Nanobody design against a DUF413 domain-containing protein from Psittacicella

The surface this nanobody covered was a patchwork of helices and loops, offering exposed backbone, small nonpolar patches and a scattering of charges. I drew every effect described here from computer-predicted structures evaluated at the interface, and nothing was measured.

Target sequence: MQTQSGFIQEKKYFDDKNYPHGFSRSGDYTIKEAEALENYGSRLTRLANGTVEPENEVEKHFVAVVADQSIEDKTFIEKTWLKYQRLITEVKRVYILADGNSAIMDDGSNLD

Starting nanobody, numbered sequentially rather than by an antibody scheme: QVQLVESGGGLVQAGGSLRLSCTASGYTSRINMMAWYRQAPGKERELVAAIVISGYILYADSVKGRFTISRDNTKNTVSLQMDSLKPEDTAVYYCNARITSENGVLSTDFWGQGTQVTVSS

Predicted structure:
Amino acid sequence: MQTQSGFIQEKKYFDDKNYPHGFSRSGDYTIKEAEALENYGSRLTRLANGTVEPENEVEKHFVAVVADQSIEDKTFIEKTWLKYQRLITEVKRVYILADGNSAIMDDGSNLD
Amino acid sequence: QVQLVESGGGLVQAGGSLRLSCTASGYTSRINMMAWYRQAPGKERELVAAIVISGYILYADSVKGRFTISRDNTKNTVSLQMDSLKPEDTAVYYCNARITSENGVLSTDFWGQGTQVTVSS
Repeated sequence: MQTQSGFIQEKKYFDDKNYPHGFSRSGDYTIKEAEALENYGSRLTRLANGTVEPENEVEKHFVAVVADQSIEDKTFIEKTWLKYQRLITEVKRVYILADGNSAIMDDGSNLD
Repeated sequence: QVQLVESGGGLVQAGGSLRLSCTASGYTSRINMMAWYRQAPGKERELVAAIVISGYILYADSVKGRFTISRDNTKNTVSLQMDSLKPEDTAVYYCNARITSENGVLSTDFWGQGTQVTVSS
């Protein structure tokens, strides 16, 4: 069922690996940004990684923005998601350089 | 750990057709999108077409109705059929594969070396 944001409501989103104390306590996000991630992060993740198809124009636009970040008219939730991706990616790169480890993602994945 | 091999580029007259193909090999199990981008001299790289693992397809407005992206049954090979080619389509075309982390949150792009498409008037 769609919400006010246009995204289908799913379970609350938690990222225990990167934000063990939650988004709002991290210092990285405003209150509104943290709420957006908590409320919609599960749906945004599934749309971004392609496990579900977008079901409305808001979700279709999000998928397009994730595929092509040159799109100029990004929404607040889209900008928040991209900020989240940038911040968790930048942290991963710093750990790799500092520790000399191969590219194992902080979320437990192995891309290499 | 993903290698992308492109083929099908070349020189063609305006109004002609080309078919690009790209095959991913290596660690392909988490590919969530394959796409074609292009970059003309002096311009930014731009998305041309993408196919998400779910089957959802995106096209740039400039190529809609002229280009068709498709993929094979293994989802490791993607093709771009380019019809009604215009001189403005001249660019280096890059295959892209986007791989996600296990929880789906992080992604990393892998790129081919690019293939030149030149459309003469």

At the start, the binder's CDR1 met target Asn49, and its framework reached target Ala67 and Asp68. CDR2 lay across target Gly50, Glu53, Pro54, Lys60, Val63 and Ala64, while CDR3 extended to target Tyr84, Gln85, Ile88 and Thr89. Each candidate was made from, and compared with, the best design so far, which I call the reference.

1. I'd call Y56W, E102D and L106D a heavy predicted loser for binding. Binder Tyr56 in CDR2 had rested on target Pro54, Lys60 and Val63, and Leu106 in CDR3 on target Ile88 and Thr89; Glu102 had no stable partner. No reliable pose emerged, though a charge beside Ile88 was one plausible liability.

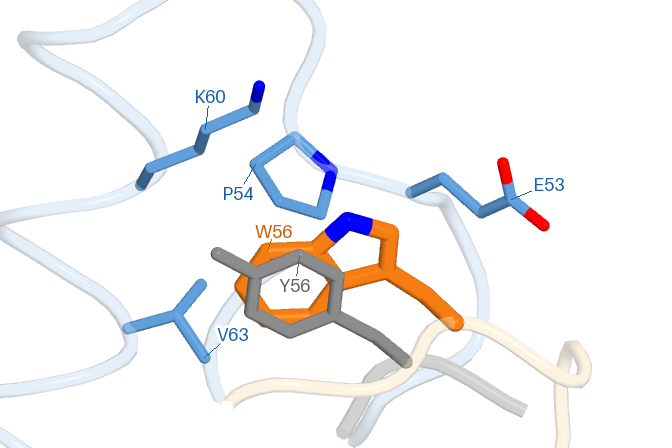
Y56W near target Pro54, Lys60 and Val63, with the old side chain gray, the new one orange and target residues blue. The close-ups each come from a single predicted structure, whose polar contacts are dashed; some don't hold up in repeat predictions, and the text doesn't count them.

2. Under N32Y, S54H and L58W, the modelled interface became much weaker. Binder Asn32 in CDR1 had hydrogen-bonded to target Asn49's backbone, while Ser54 and Leu58 in CDR2 had touched target Glu53, Val63 and Ala64. Bulky rings may have crowded these sites, but the placement was too uncertain to tell.

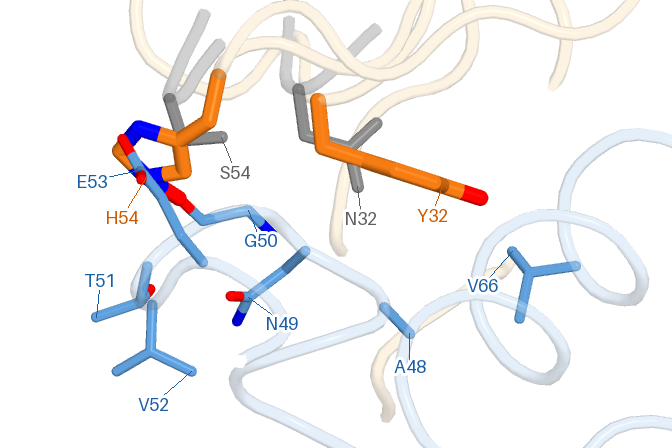
S54H and N32Y near target Asn49, Gly50 and Glu53.

3. After S54A, L58N and N103V, the binder showed a large loss in predicted affinity. Its Ser54 gave up a hydroxyl, Leu58 turned polar beside nonpolar target Val63 and Ala64, and Asn103 in CDR3 had no regular contact to lose. Without a trustworthy pose, I could not separate these effects.

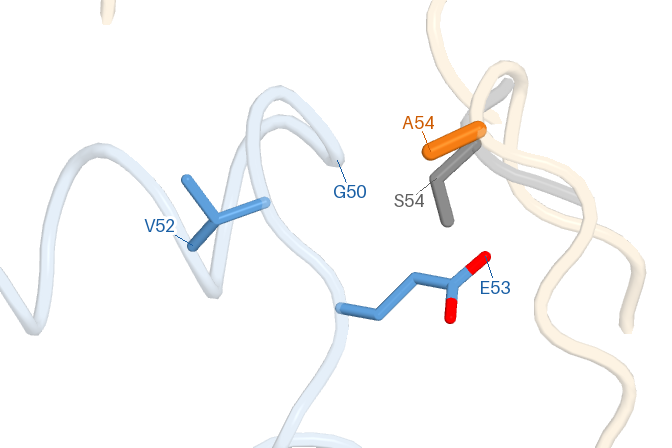
S54A near target Gly50, Val52 and Glu53.

4. R30E, V52F and V105Y yielded a binder predicted to grip more firmly, and it became the reference. Binder Phe52 in CDR2 kept target Gly50 and reached Val63, perhaps filling space that valine had left open. Binder Tyr105 traded target Tyr84 for Ile88 and kept its backbone hydrogen bond to Gln85. Position 30 in CDR1 stayed uninvolved. As the pose shifted, binder Ser54 gained a hydrogen bond to target Gly50's backbone, and binder Met33 left target Ala67.

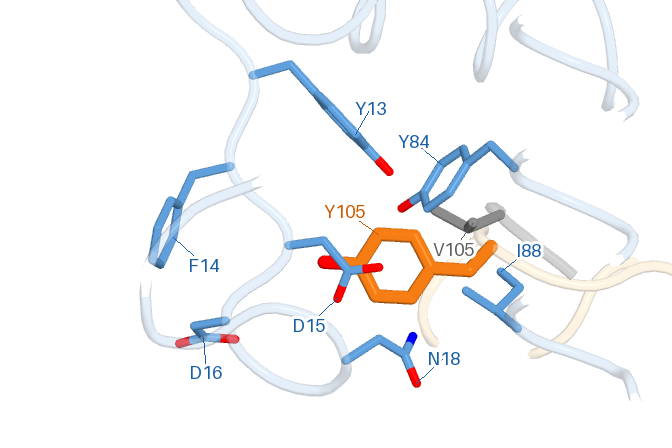
V105Y near target Tyr13, Asp15, Tyr84 and Ile88.

5. I'd call Y56W, L58Y and L106I a substantial loser for predicted binding. Binder Trp56 added target Lys60 to its contacts and Tyr58 kept target Ala64, but Ile106 lost target Ile88 and only grazed Gln85 and Thr89. Branching close to the backbone may have suited that spot poorly.

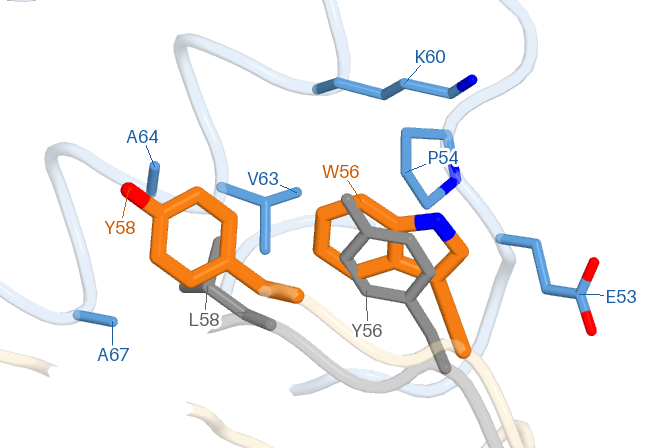
Y56W and L58Y near target Pro54, Lys60, Val63 and Ala64.

6. Under N32M, Y56F and L58F, the computed interface weakened sharply. The binder lost the amide that had bonded to target Asn49 and the hydroxyl of the tyrosine beside target Glu53, and gained a ring by target Ala64. The missing polar groups may have mattered, but no dependable pose remained to inspect.

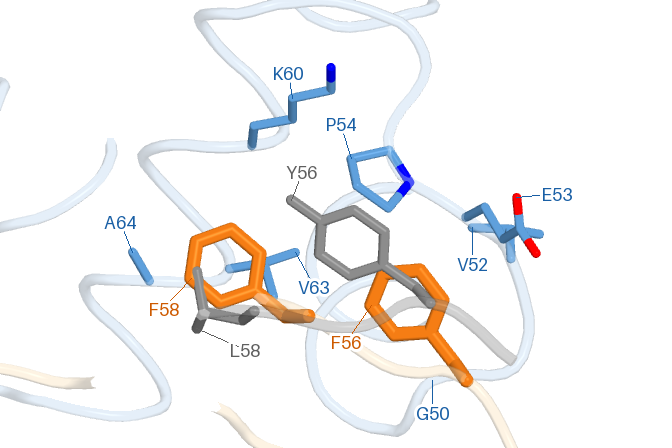
Y56F and L58F near target Glu53, Pro54, Val63 and Ala64.

7. After S54Q and L106F, predicted affinity fell far below the reference. Binder Ser54 had bonded to target Gly50 through both backbone and side chain, whereas Gln54 merely leaned on target Thr51. Binder Phe106 kept target Ile88 but lost Thr89. I suspected glutamine was too long for serine's close approach.

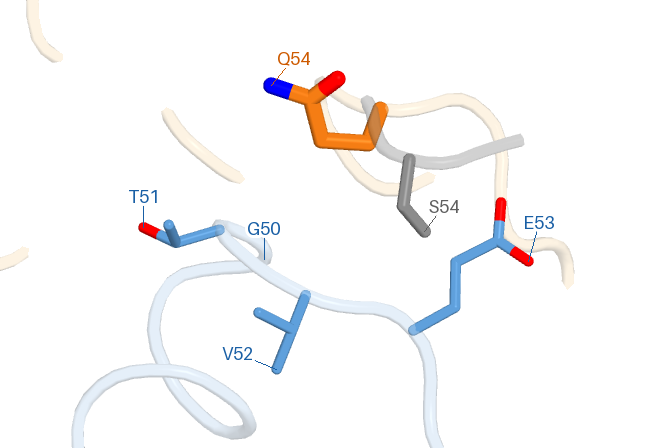
S54Q near target Gly50, Thr51 and Val52.

8. N32F, Y105F and L106F yielded a much looser predicted grip. Binder Phe32 still touched target Asn49, but its side chain could not hydrogen-bond. Binder Phe105 left target Gln85 and Ile88 for Tyr13 and Asp15, while Phe106 exchanged target Thr89 for Lys92. Extra nonpolar contact apparently could not replace the lost hydrogen bonds.

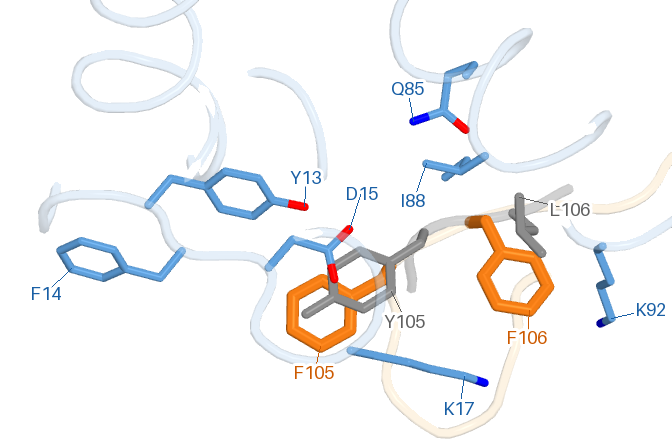
Y105F and L106F near target Tyr13, Asp15, Gln85, Ile88 and Lys92.

9. I'd call F52Y and Y105F a predicted loser for binding. Binder Tyr52 touched target Gly50 and Val63 just as phenylalanine had. Binder Phe105 again settled on target Tyr13 and Asp15, giving up Ile88 and the backbone bond to Gln85. That made position 105 the likelier cause, although neither edit was tried alone.

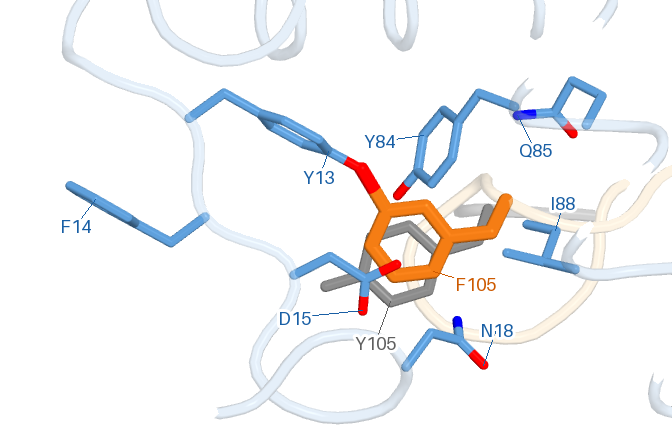
Y105F near target Tyr13, Asp15, Gln85 and Ile88.

10. Under F52V and L106S, the modelled interface became far weaker. Binder Val52 no longer reached target Val63, and polar Ser106 only brushed target Gln85 and Ile88, where leucine had packed. New backbone bonds from binder Asn103 and Gly104, to target Tyr13 and Gln85 respectively, seemingly did not compensate.

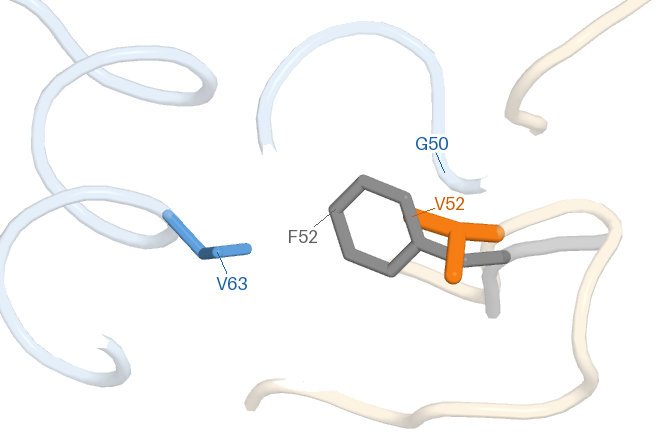
F52V near target Gly50 and Val63.

11. After Y56V and T100S, the binder showed a steep drop in expected affinity. Its Tyr56 had spanned target Glu53, Pro54 and Val63, and Thr100 in CDR3 had touched target Asn49. Valine probably covered less of that surface, but no convincing pose was found.

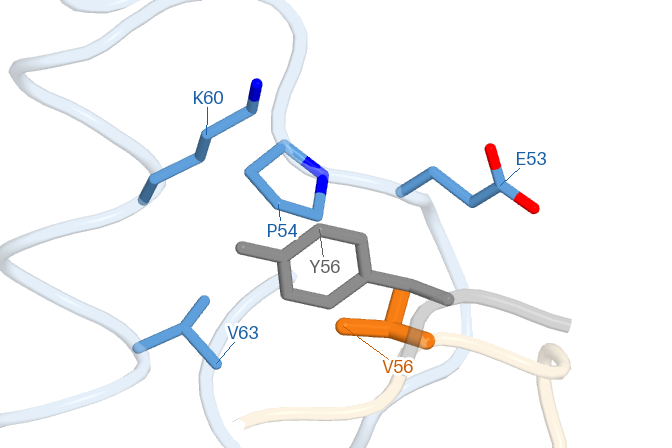
Y56V near target Glu53, Pro54, Lys60 and Val63.

12. S54F and T100G yielded a binder predicted to hold far less firmly. Its Phe54 lay on target Thr51 and Val52 without serine's bonds to Gly50, and Gly100 scarcely reached target Asn49. The pose shifted and binder Tyr56 traded target Glu53 for Lys60, consistent with a ring disturbing a tight fit.

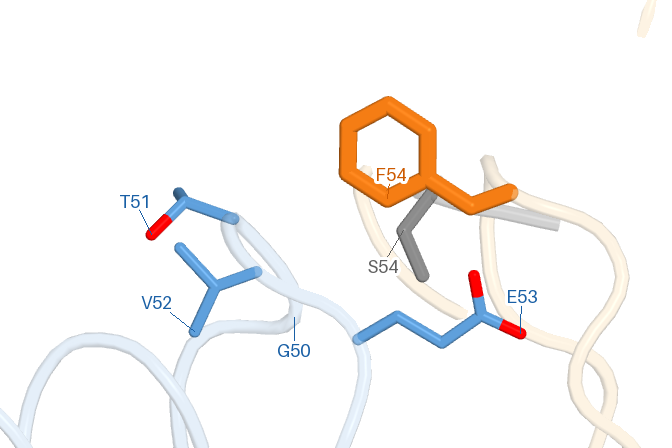
S54F near target Gly50, Thr51, Val52 and Glu53.

13. I'd call N32T and G104A a loser for computed binding. Binder Thr32 preserved the hydrogen bond to target Asn49 but lost asparagine's packing there, so the bond alone may not have sufficed. Position 104 in CDR3 went from skimming target Thr45 to skimming Asn18 and Ile88.

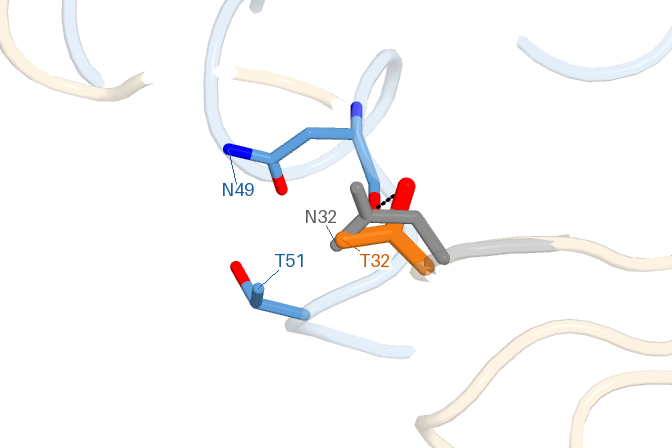
N32T near target Asn49 and Thr51.

14. Under N103D and L106A, the predicted interface became stronger, and this candidate became the reference. Binder Asn103 had lacked a partner, whereas Asp103 formed a salt bridge with target Lys17, which binder Tyr105 now touched too. Binder Ala106 kept target Ile88 but lost Thr89, and binder Thr100 left target Asn49. The charge pairing seemed the likeliest source of the gain.

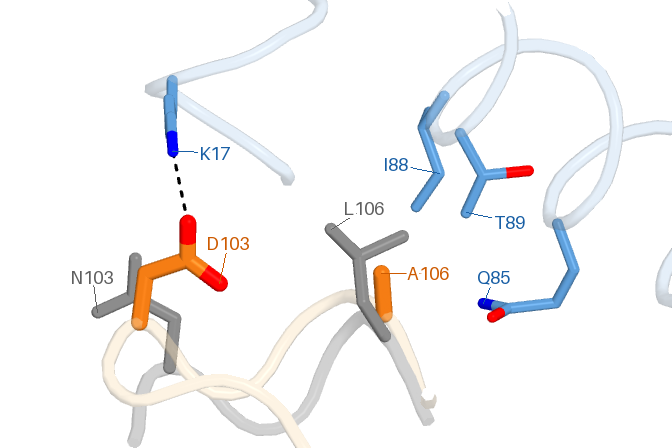
L106A and N103D near target Lys17, Ile88 and Thr89.

15. After F52L and S54D, modelled affinity lay well below the reference. The binder adopted a different pose, with Leu52 on target Arg25 instead of Gly50 and Val63. Binder Asp54, unable to donate serine's side-chain hydrogen bond, found no lasting partner. Together, the edits may have unseated CDR2.

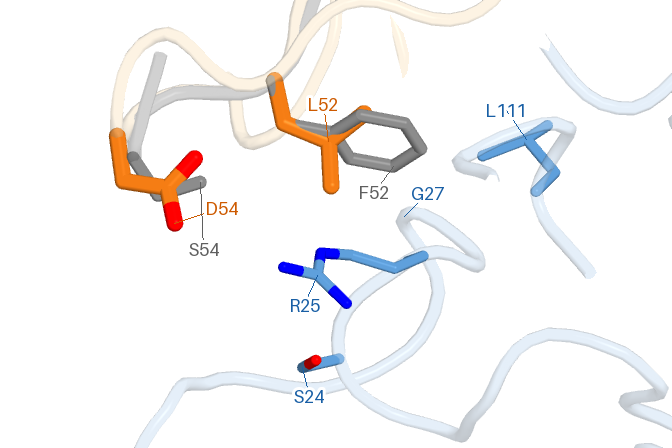
F52L and S54D near target Ser24, Arg25, Gly27 and Leu111, with the old binder overlaid on the new pose.

16. M34R and R98M yielded a firmer predicted grip and became part of the reference. Position 34 in CDR1 had no steady contact before or after. In CDR3, Arg98's hydrogen bond to target Val66's backbone gave way to methionine's faint touch on Ala48 and Asn49. Binder Ile53 gained target Thr51, but the contacts did not really explain the improvement.

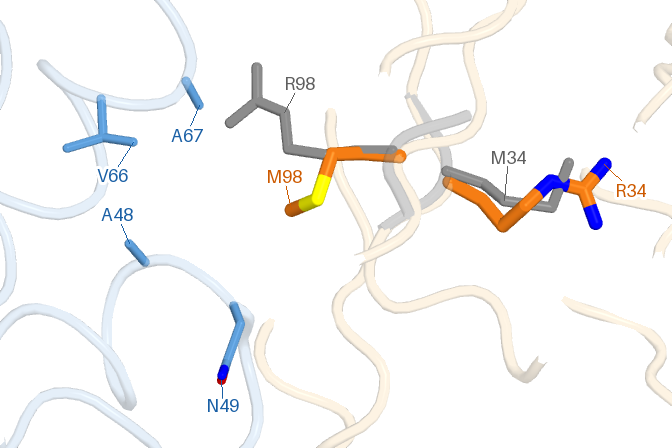
R98M and M34R near target Ala48, Asn49, Val66 and Ala67.

17. I'd call I53N and A106H a major predicted loser for binding. Binder Asn53 in CDR2 kept target Gly50 but lost Thr51, while His106 stayed on target Ile88. Binder Asn32 and Ser54 lost their side-chain bonds to the target backbone at Asn49 and Gly50, which probably outweighed new packing elsewhere.

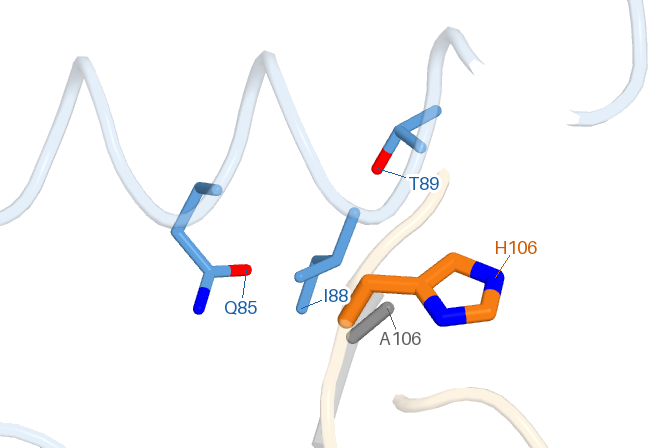
A106H near target Gln85, Ile88 and Thr89.

The best design was candidate 16, carrying R30E, M34R, V52F, R98M, N103D, V105Y and L106A. Its predicted binding was far better than the start's, with a confidently modelled interface.

Final sequence: QVQLVESGGGLVQAGGSLRLSCTASGYTSEINMRAWYRQAPGKERELVAAIFISGYILYADSVKGRFTISRDNTKNTVSLQMDSLKPEDTAVYYCNAMITSEDGYASTDFWGQGTQVTVSS

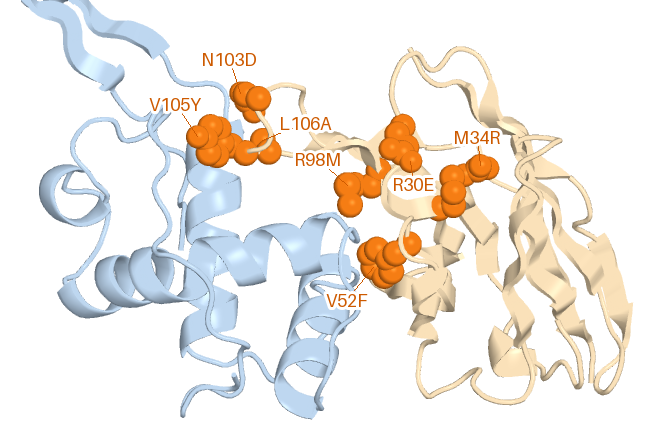
The final complex, with the target pale blue, the binder pale orange and side chains that differ from the start as orange spheres.

So what did this target want? Edits always came in groups, so my reading is an inference. The predictions favored compact hydrogen-bond donors against the target backbone, namely binder Asn32 at Asn49 and Ser54 at Gly50. Around them, they favored rings and nonpolar side chains: binder Phe52, Ile53, Tyr56 and Leu58 covering target Gly50, Thr51, Pro54, Val63 and Ala64. Framework Tyr37 and Leu47 held target Ala67 and Asp68.

In CDR3, the predictions favored an acid at 103 facing target Lys17, tyrosine at 105 by target Tyr13, Asp15 and Gln85, and alanine or leucine at 106 against target Ile88. They argued against replacing binder Asn32, Ser54, Tyr56 or Leu58, against phenylalanine at 105, and against polar, aromatic or beta-branched residues at 106. Above all, they discouraged giving up hydrogen bonds to target Asn49 and Gly50 for extra bulk.